Mutating a nanobody against a single-stranded DNA-binding protein

The target is single-stranded DNA-binding protein from Actinomycetes, possibly just one domain of it: MSTSEHAAAPPSALGDNDDCNAIALRGRLSGEVEFREIPSGSTVAVWRLVVRRTTRDLNSSVTVDTIDCESFSKQVMRSAGRWSDGDRVEVEGALRRRFWQTPAGARSRYVVDVRAARKGAVRRET

The starting binder is a nanobody, numbered sequentially rather than by an antibody scheme: QVQLQESGGGLVQPGGSLRLSCAASGFTSSIKSMRWYRQAPGEEREFVAFISFEVDLINYADSVKGRFTISRDNGKNTLYLQMNSLKPEDTAVYFCVAIINMDDKSWGQGTQVTVSS

Modelled complex:
């Protein structure tokens, strides 16, 4: 792959495989969305999404997952600027594992690279 | 460490204009973005406008887009909300909020805006 991680590459027509990396989540925004400038001059939005676990998923006392999300999509960023702490948010994207070096060795974490997002339905009273 | 003081509210006729101010003091260099919210009696607090200090991004609620303008001074210590073409449904207490990071924000005390004929 010749493109940087910060730019979406078109799918390769040759060598494509049946691999799937598709994430869909619906939860509540925890805290505020942050907007950051990366060294390339591009902007990224970052946030946390709290998703409740179902009874079938519980193998511990933990009842929620707090999922790290980010997006380089201008459309998603414009939507995210309107979100407030506690809003219901739906996201679609891919799971990414990010790496960086420390004196103790390589470190990594998972984040959802969000390509589409929307605020949950709001009831309107007239 | 950040304190906010709103001003500029008042009584105005429909179609009129007001400019709200939000003066920030304390550790103002920590502020990453600011918002305006509003709350009418018996209603939930509603997002109005957002401005980022870190990137070139401004957003408005659909109900105010085209009528309200968020801005700040060059010193970055005062946030403004210019409200034009005011309607009775804009009647609310308006709050500014300074966002320092995902987990840290400061609220102003609010300023009343009343639009009545």
């Amino acid at each position: 792959m010749s493109t940087s991680e910060h730019a979406a590459a078109p799918p390769s027509a040759l060598g494509d495989n049946d691999d799937c990396n598709a994430i869909a989540l619906r939860g509540r925004l925890s805290g505020e969305v942050e907007f950051r400038e990366i060294p390339s001059g591009s902007t990224v939005a970052v946030w946390r999404l709290v998703v409740r676990r179902t009874t079938r998923d519980l193998n511990s006392s933990v009842t929620v997952d707090t999922i790290d999300c980010e997006s380089f999509s201008k459309q998603v960023m414009r939507s995210a600027g309107r979100w407030s702490d506690g809003d219901r948010v739906e996201v679609e994207g891919a799971l990414r594992r990010r790496f960086w070096q420390t004196p103790a060795g390589a470190r990594s974490r998972y984040v959802v690279d969000v390509r589409a997002a929307r605020k949950g339905a709001v009831r309107r009273e007239t | 460490q950040v304190q906010l003081q709103e001003s500029g509210g008042g009584l105005v006729q429909p179609g009129g204009s007001l400019r709200l101010s939000c003066a920030a003091s304390g550790f103002t260099s920590s502020i990453k973005s600011m918002r305006w919210y509003r709350q009418a009696p018996g209603e939930e607090r509603e997002f109005v406008a957002f401005i980022s200090f870190e990137v070139d991004l401004i957003n408005y609620a659909d109900s105010v887009k085209g009528r309200f303008t968020i801005s700040r001074d060059n010193g970055k210590n005062t946030l403004y909300l210019q409200m034009n073409s005011l309607k009775p449904e804009d009647t609310a207490v308006y709050f500014c909020v300074a966002i320092i990071n995902m987990d840290d924000k400061s609220w102003g005390q609010g300023t009343q805006v009343t639009v009545s004929s």

All structures and changes in binding here are computed predictions, not measurements.

Trial 1. How do F50→Y, N101→R and D103→N together rate as a change to binding? Prediction: Very harmful, most likely. In the parent, here the starting design, F50 in CDR2 rests against target F35 and G81. In CDR3, N101 grazes target E32 and E34, while D103 forms a salt bridge with target R48. The variant has no reliable modelled complex. Removing the charge at 103 may contribute, but the three effects cannot be separated.

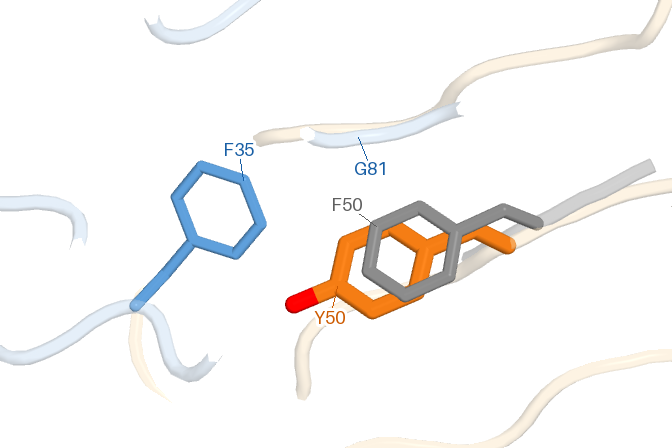
F50→Y beside target F35 and G81, with the old side chain gray, the new one orange and target residues blue. Only one of the repeated predictions is pictured each time, with dashes for its possible hydrogen bonds; only those that persist from model to model count as bonds in the text.

Trial 2. Is K105→Q a gain, a loss or neutral for binding? Prediction: A large loss. The parent's K105, in CDR3, lies against target E32 and forms salt bridges with both E32 and D85. Glutamine can hydrogen-bond but has no charge, and the variant finds no dependable placement. Since this mutation comes alone, it suggests that this acidic patch needs a positive partner.

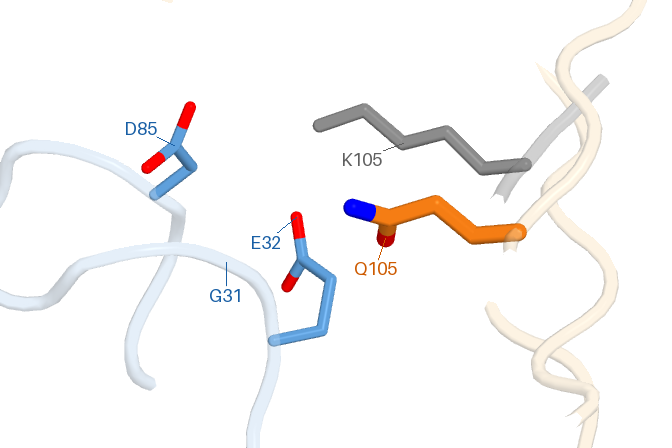
K105→Q near target G31, E32 and D85.

Trial 3. What happens to binding with R35→Q, N101→K and K105→R? Prediction: It likely falls steeply. Binder R35, in CDR1, pairs with target E32 and hydrogen-bonds to the backbone of target W83. Glutamine gives up its charge and some reach. The other mutations add a positive charge near target E32 and E34 and keep one at 105, yet no convincing complex emerges. Arginine at 105 cannot be judged on its own.

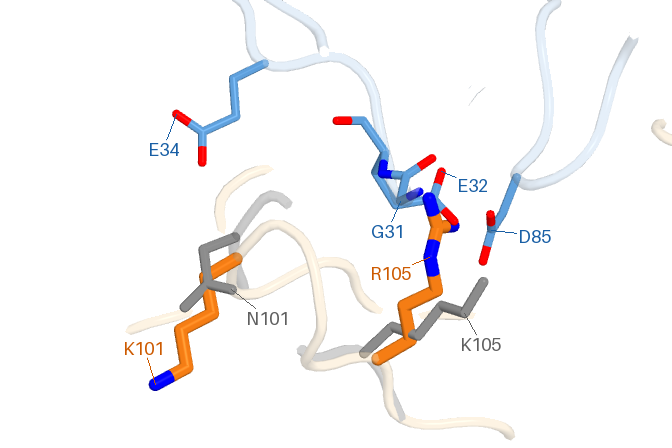
K105→R and N101→K near target E32, E34 and D85, with the variant overlaid on the parent's pose.

Trial 4. Does the binder bind the target better with R35→Y? Prediction: No, far worse. A rigid, neutral ring replaces the flexible, charged side chain that reaches target E32 and the W83 backbone, and the binder's position becomes uncertain. Tyrosine probably cannot reproduce the arginine's several hydrogen-bond donors or its charge.

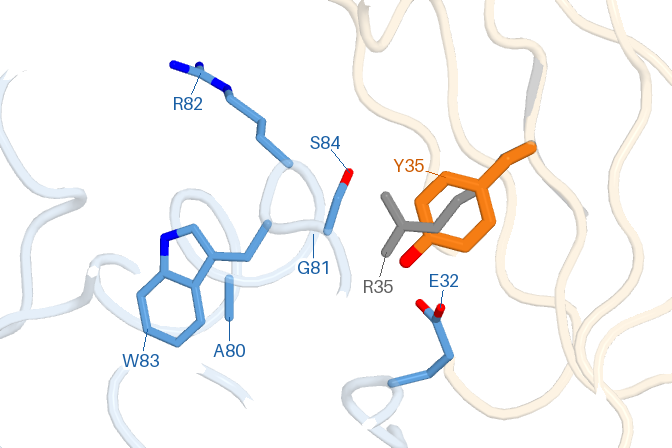
R35→Y near target E32, G81 and W83, with the variant overlaid on the parent's pose.

Trial 5. How would you rate the effect of E54→Q, I100→Y and N101→S on binding? Prediction: Beneficial, most likely. Before and after, position 54 in CDR2 only brushes target F35, position 100 in CDR3 makes no lasting contact, and position 101 skims target E32 and E34. The contacts do not explain the gain. All three mutations carry forward into the new parent.

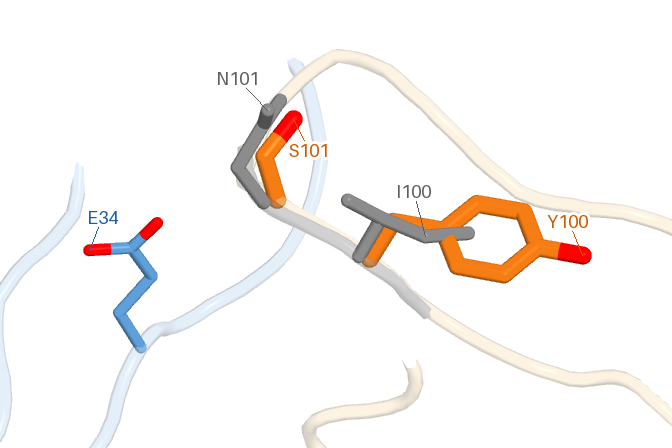
N101→S and I100→Y, shown with target E34.

Trial 6. Does the variant with R35→A, F50→I, S101→R and M102→S count as a gain, a loss or neutral? Prediction: A large loss. The parent's M102, in CDR3, hydrogen-bonds through its backbone to target E32 and E34 and nestles against E34, V46, W47 and R48. Serine is probably too short to fill that space. The binder also gives up the F50 ring and R35, which in this parent bonds to the target's G81 backbone too. With no trustworthy complex, the blame cannot be divided among the four.

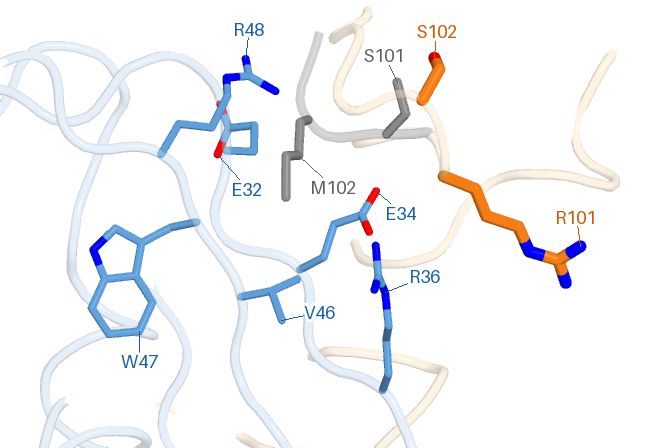
M102→S and S101→R near target E32, E34, V46, W47 and R48, with the variant overlaid on the parent's pose.

Trial 7. Where does binding go with R35→Q, S52→H and V55→Y? Prediction: Likely far down. In the parent's CDR2, S52 hardly reaches target F35, while V55 sits against target F35, R36 and T43. The variant has no settled arrangement on the target. Two new rings might crowd this strand, but the loss of binder R35 could be enough by itself.

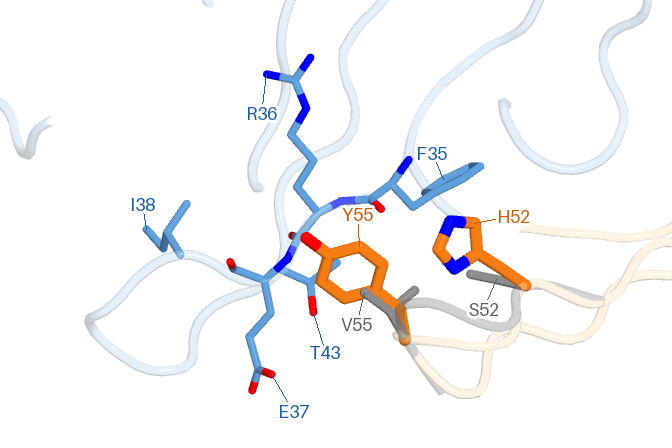
V55→Y and S52→H near target F35, R36 and T43, with the variant overlaid on the parent's pose.

Trial 8. Is binding stronger with F50→L? Prediction: No, much weaker. Leucine remains hydrophobic but only grazes target F35 and G81, where phenylalanine packs. Other contacts go too: binder R35 loses its bond to the target's G81 backbone, V55 leaves target F35, and N59 leaves target R82. The broad ring seems to help seat its neighbours.

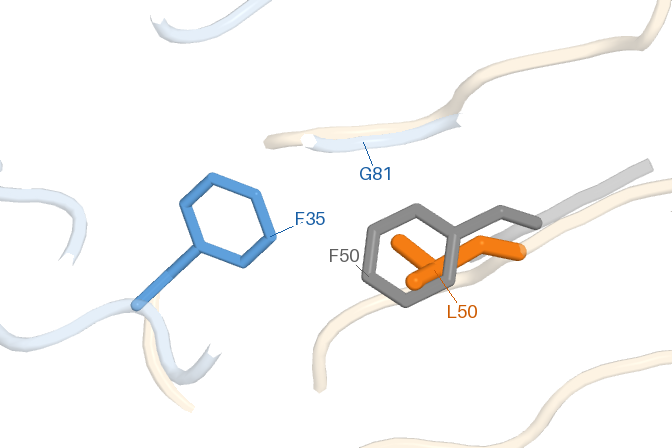
F50→L beside target F35 and G81.

Trial 9. How does the combination R35→G, F50→Y, V55→R and I99→L rate for binding? Prediction: Very harmful, most likely. Glycine removes the binder's R35 side chain, tyrosine adds a hydroxyl near target F35 and G81, and the new arginine puts a positive charge near target R36. Leucine reshapes a CDR3 residue that leans on target E32. No credible complex results, and no single cause can be picked out.

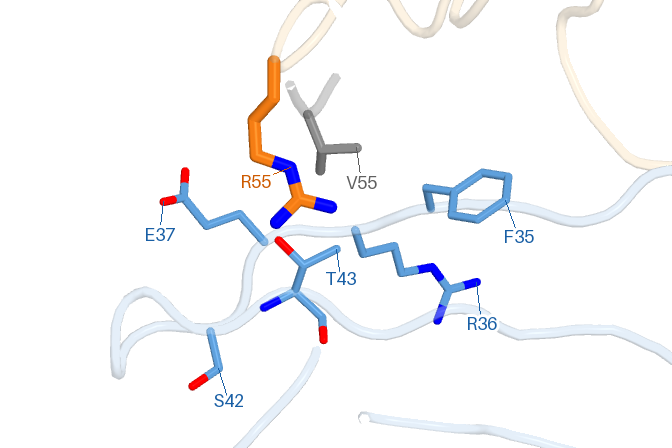
V55→R near target F35, R36, E37 and T43, with the variant overlaid on the parent's pose.

Trial 10. Should N59→Y be labelled a gain, a loss or neutral for binding? Prediction: A gain. The parent's N59, in CDR2, hydrogen-bonds to the backbone of target R78 and touches G81 and R82. Tyrosine instead spreads across target F35, M77, R78 and G81, bridging a strand and a helix. This wider packing apparently outweighs the lost hydrogen bond and binder F50's lost contact with target G81. Y59 joins the parent.

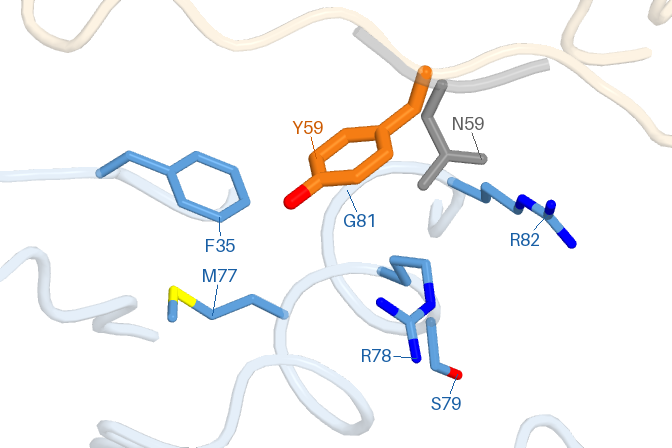
N59→Y among target F35, M77, R78, G81 and R82.

Trial 11. What does S52→I do to binding? Prediction: It likely drops sharply. The parent's serine has no stable contact, whereas isoleucine reaches target F35, and the binder shifts. Binder F50, L57 and Y59 gain contacts with target G81, M77 and R82, respectively. However, binder F50 and V55 come off target F35, and framework Y37 no longer packs against target S84. In this parent, the new contacts seem to cost more than they bring.

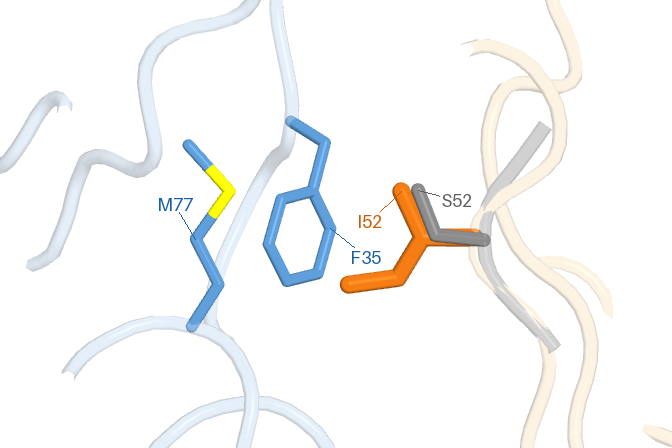
S52→I beside target F35 and M77, with the old binder overlaid on the new pose.

Trial 12. Do R35→H, F50→Y and D103→S make the binder bind better? Prediction: No, far worse. Histidine is shorter than arginine and mostly neutral, so it is unlikely to reach both target E32 and the G81 and W83 backbone. Serine cannot keep the salt bridge to target R48, and tyrosine alters the ring against target F35. The complex cannot be modelled reliably, and any of the three may contribute.

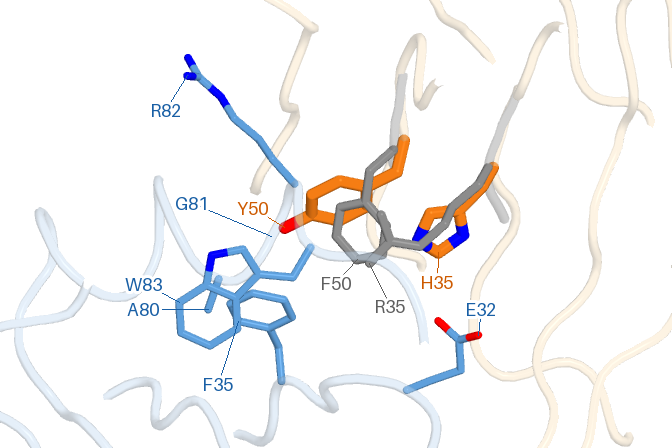
R35→H and F50→Y near target E32, F35, G81 and W83, with the variant overlaid on the parent's pose.

Trial 13. How would you rate S101→G as a change to binding? Prediction: Neutral, most likely. Serine and glycine both sit at the fringe of target E32 and E34, so the serine side chain appears to add little. The parent keeps S101.

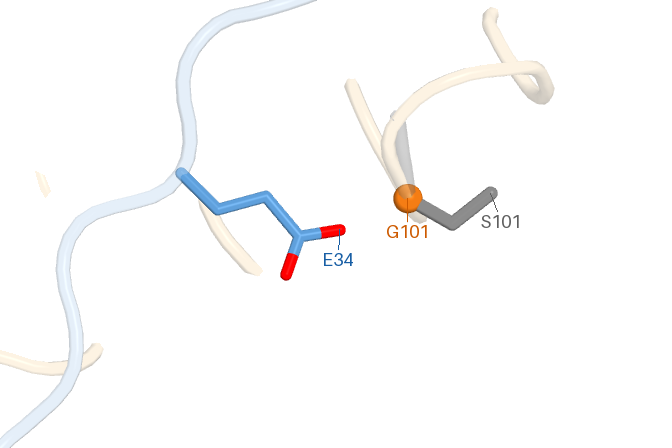
S101→G beside target E34.

Trial 14. Do Q54→Y, Y59→G and D103→P add up to a gain, a loss or no change in binding? Prediction: A large loss. Glycine strips away the ring that covers target F35, M77, R78 and G81. Proline removes the charge paired with target R48 and constrains the CDR3 backbone. Both are plausible causes, though the added bulk at 54, near target F35, cannot be cleared. The variant has no well-defined placement.

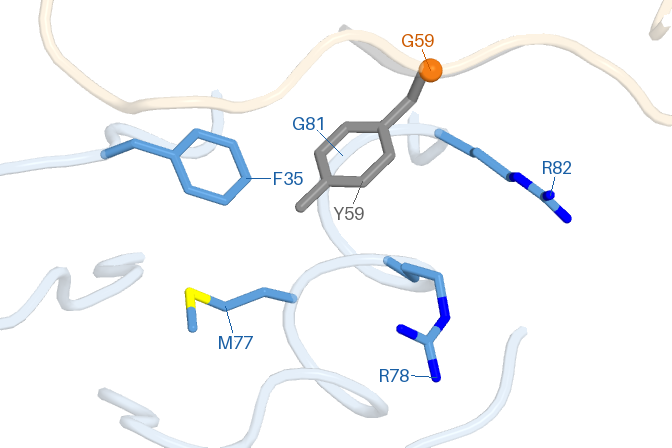
Y59→G near target F35, M77, R78, G81 and R82, with the variant overlaid on the parent's pose.

Trial 15. What happens to binding with V55→L, Y59→V and S101→N? Prediction: It likely falls a long way. L55 keeps target F35 and T43 but loses R36 and E37. V59 touches target R78, G81 and R82 but no longer reaches F35 or M77, and N101 stays peripheral. Binder F50 regains target G81, while M102 loses its packing and backbone bond with target E34. A looser hold on the target's strand may explain the drop.

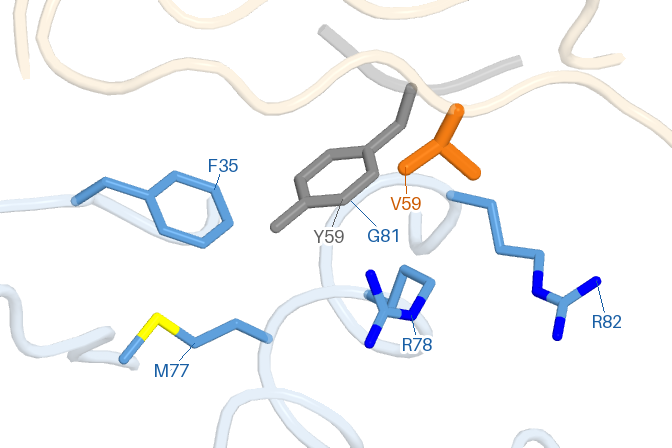
Y59→V among target F35, M77, R78, G81 and R82.

Trial 16. Does the binder hold the target better with Y59→F, M102→F and D103→N? Prediction: No, worse. Both phenylalanines keep their predecessors' contacts. N103 trades the salt bridge with target R48 for a hydrogen bond to target S30 and contact with G31. Binder S101 gains a bond to target E34, but R35 loses its bond to the target's G81 backbone and K105 stops packing against target E32. The lost salt bridge is a reasonable suspect, though it is not isolated.

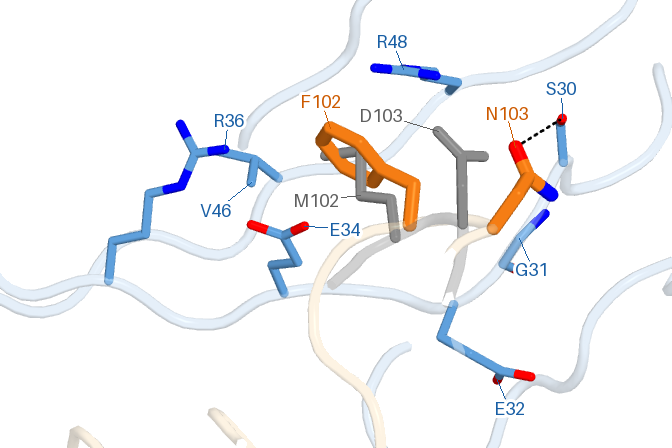
M102→F and D103→N among target S30, G31, E32, E34, V46 and R48.

Trial 17. How do S52→I, I58→T, Y59→D and S101→G together rate for binding? Prediction: Beneficial, most likely. The binder shifts, and two CDR2 positions without steady contacts engage: I52 packs against target F35 and M77, and the T58 backbone bonds to target R78. D59 gives up the tyrosine's broad coverage but stays against target R78 and forms a salt bridge with R82, while G101 remains marginal. Binder K32 and S33 now meet target F35, which F50 leaves. Binder R35 gains contact with target R82 and loses its salt bridge to E32, and Y37 loses its packing on target S84. S52→I is predicted to be harmful alone, so its effect probably depends on its neighbours, perhaps on room freed at 59. All four mutations are kept.

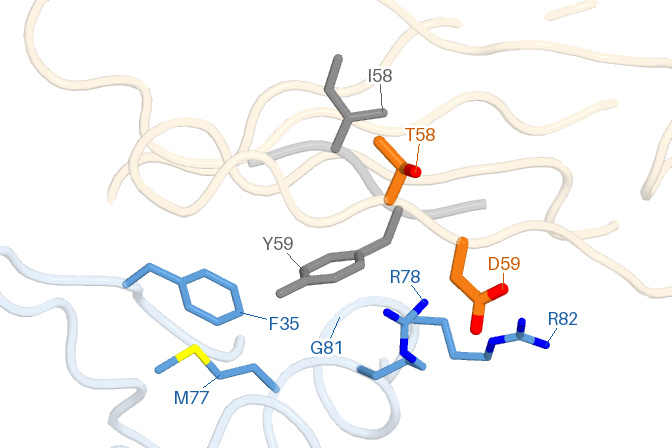
Y59→D and I58→T near target F35, M77, R78, G81 and R82.

The best design comes from trial 17 and is predicted to bind far better than the start, with a confidently modelled interface. It carries S52→I, E54→Q, I58→T, N59→D, I100→Y and N101→G: QVQLQESGGGLVQPGGSLRLSCAASGFTSSIKSMRWYRQAPGEEREFVAFIIFQVDLTDYADSVKGRFTISRDNGKNTLYLQMNSLKPEDTAVYFCVAIYGMDDKSWGQGTQVTVSS

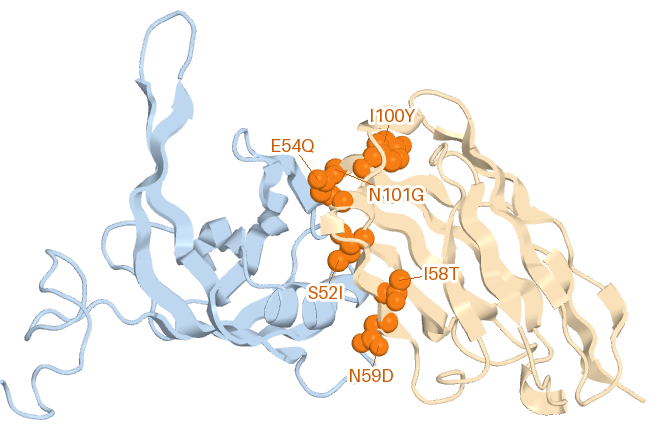
The whole final complex, with the target pale blue, the binder pale orange and side chains that differ from the start as orange spheres.

Against this target, the predictions favor keeping binder R35, F50 and K105, since a lone substitution at each causes a large predicted loss. Position 35 appears to need arginine's long reach and hydrogen-bond donors, which in the best design serve the target's G81 and W83 backbone and S84. Position 50 favors phenylalanine over leucine and ends up against target R78, G81 and R82. Position 105 favors a positive charge facing target E32.

The predictions also support an acid at binder 103 for target R48 and a large hydrophobic residue at 102 against target V46, W47 and R48, though neither position is tested alone. Binder 59 has two favored options: tyrosine spanning target F35 and the helix, or aspartate paired with target R82, in the company of I52 and T58. Position 101 tolerates either serine or glycine.

The changes to avoid, on these predictions, are neutralizing the binder's charges at 35, 103 and 105, shrinking F50, and placing isoleucine at 52 without accompanying changes nearby.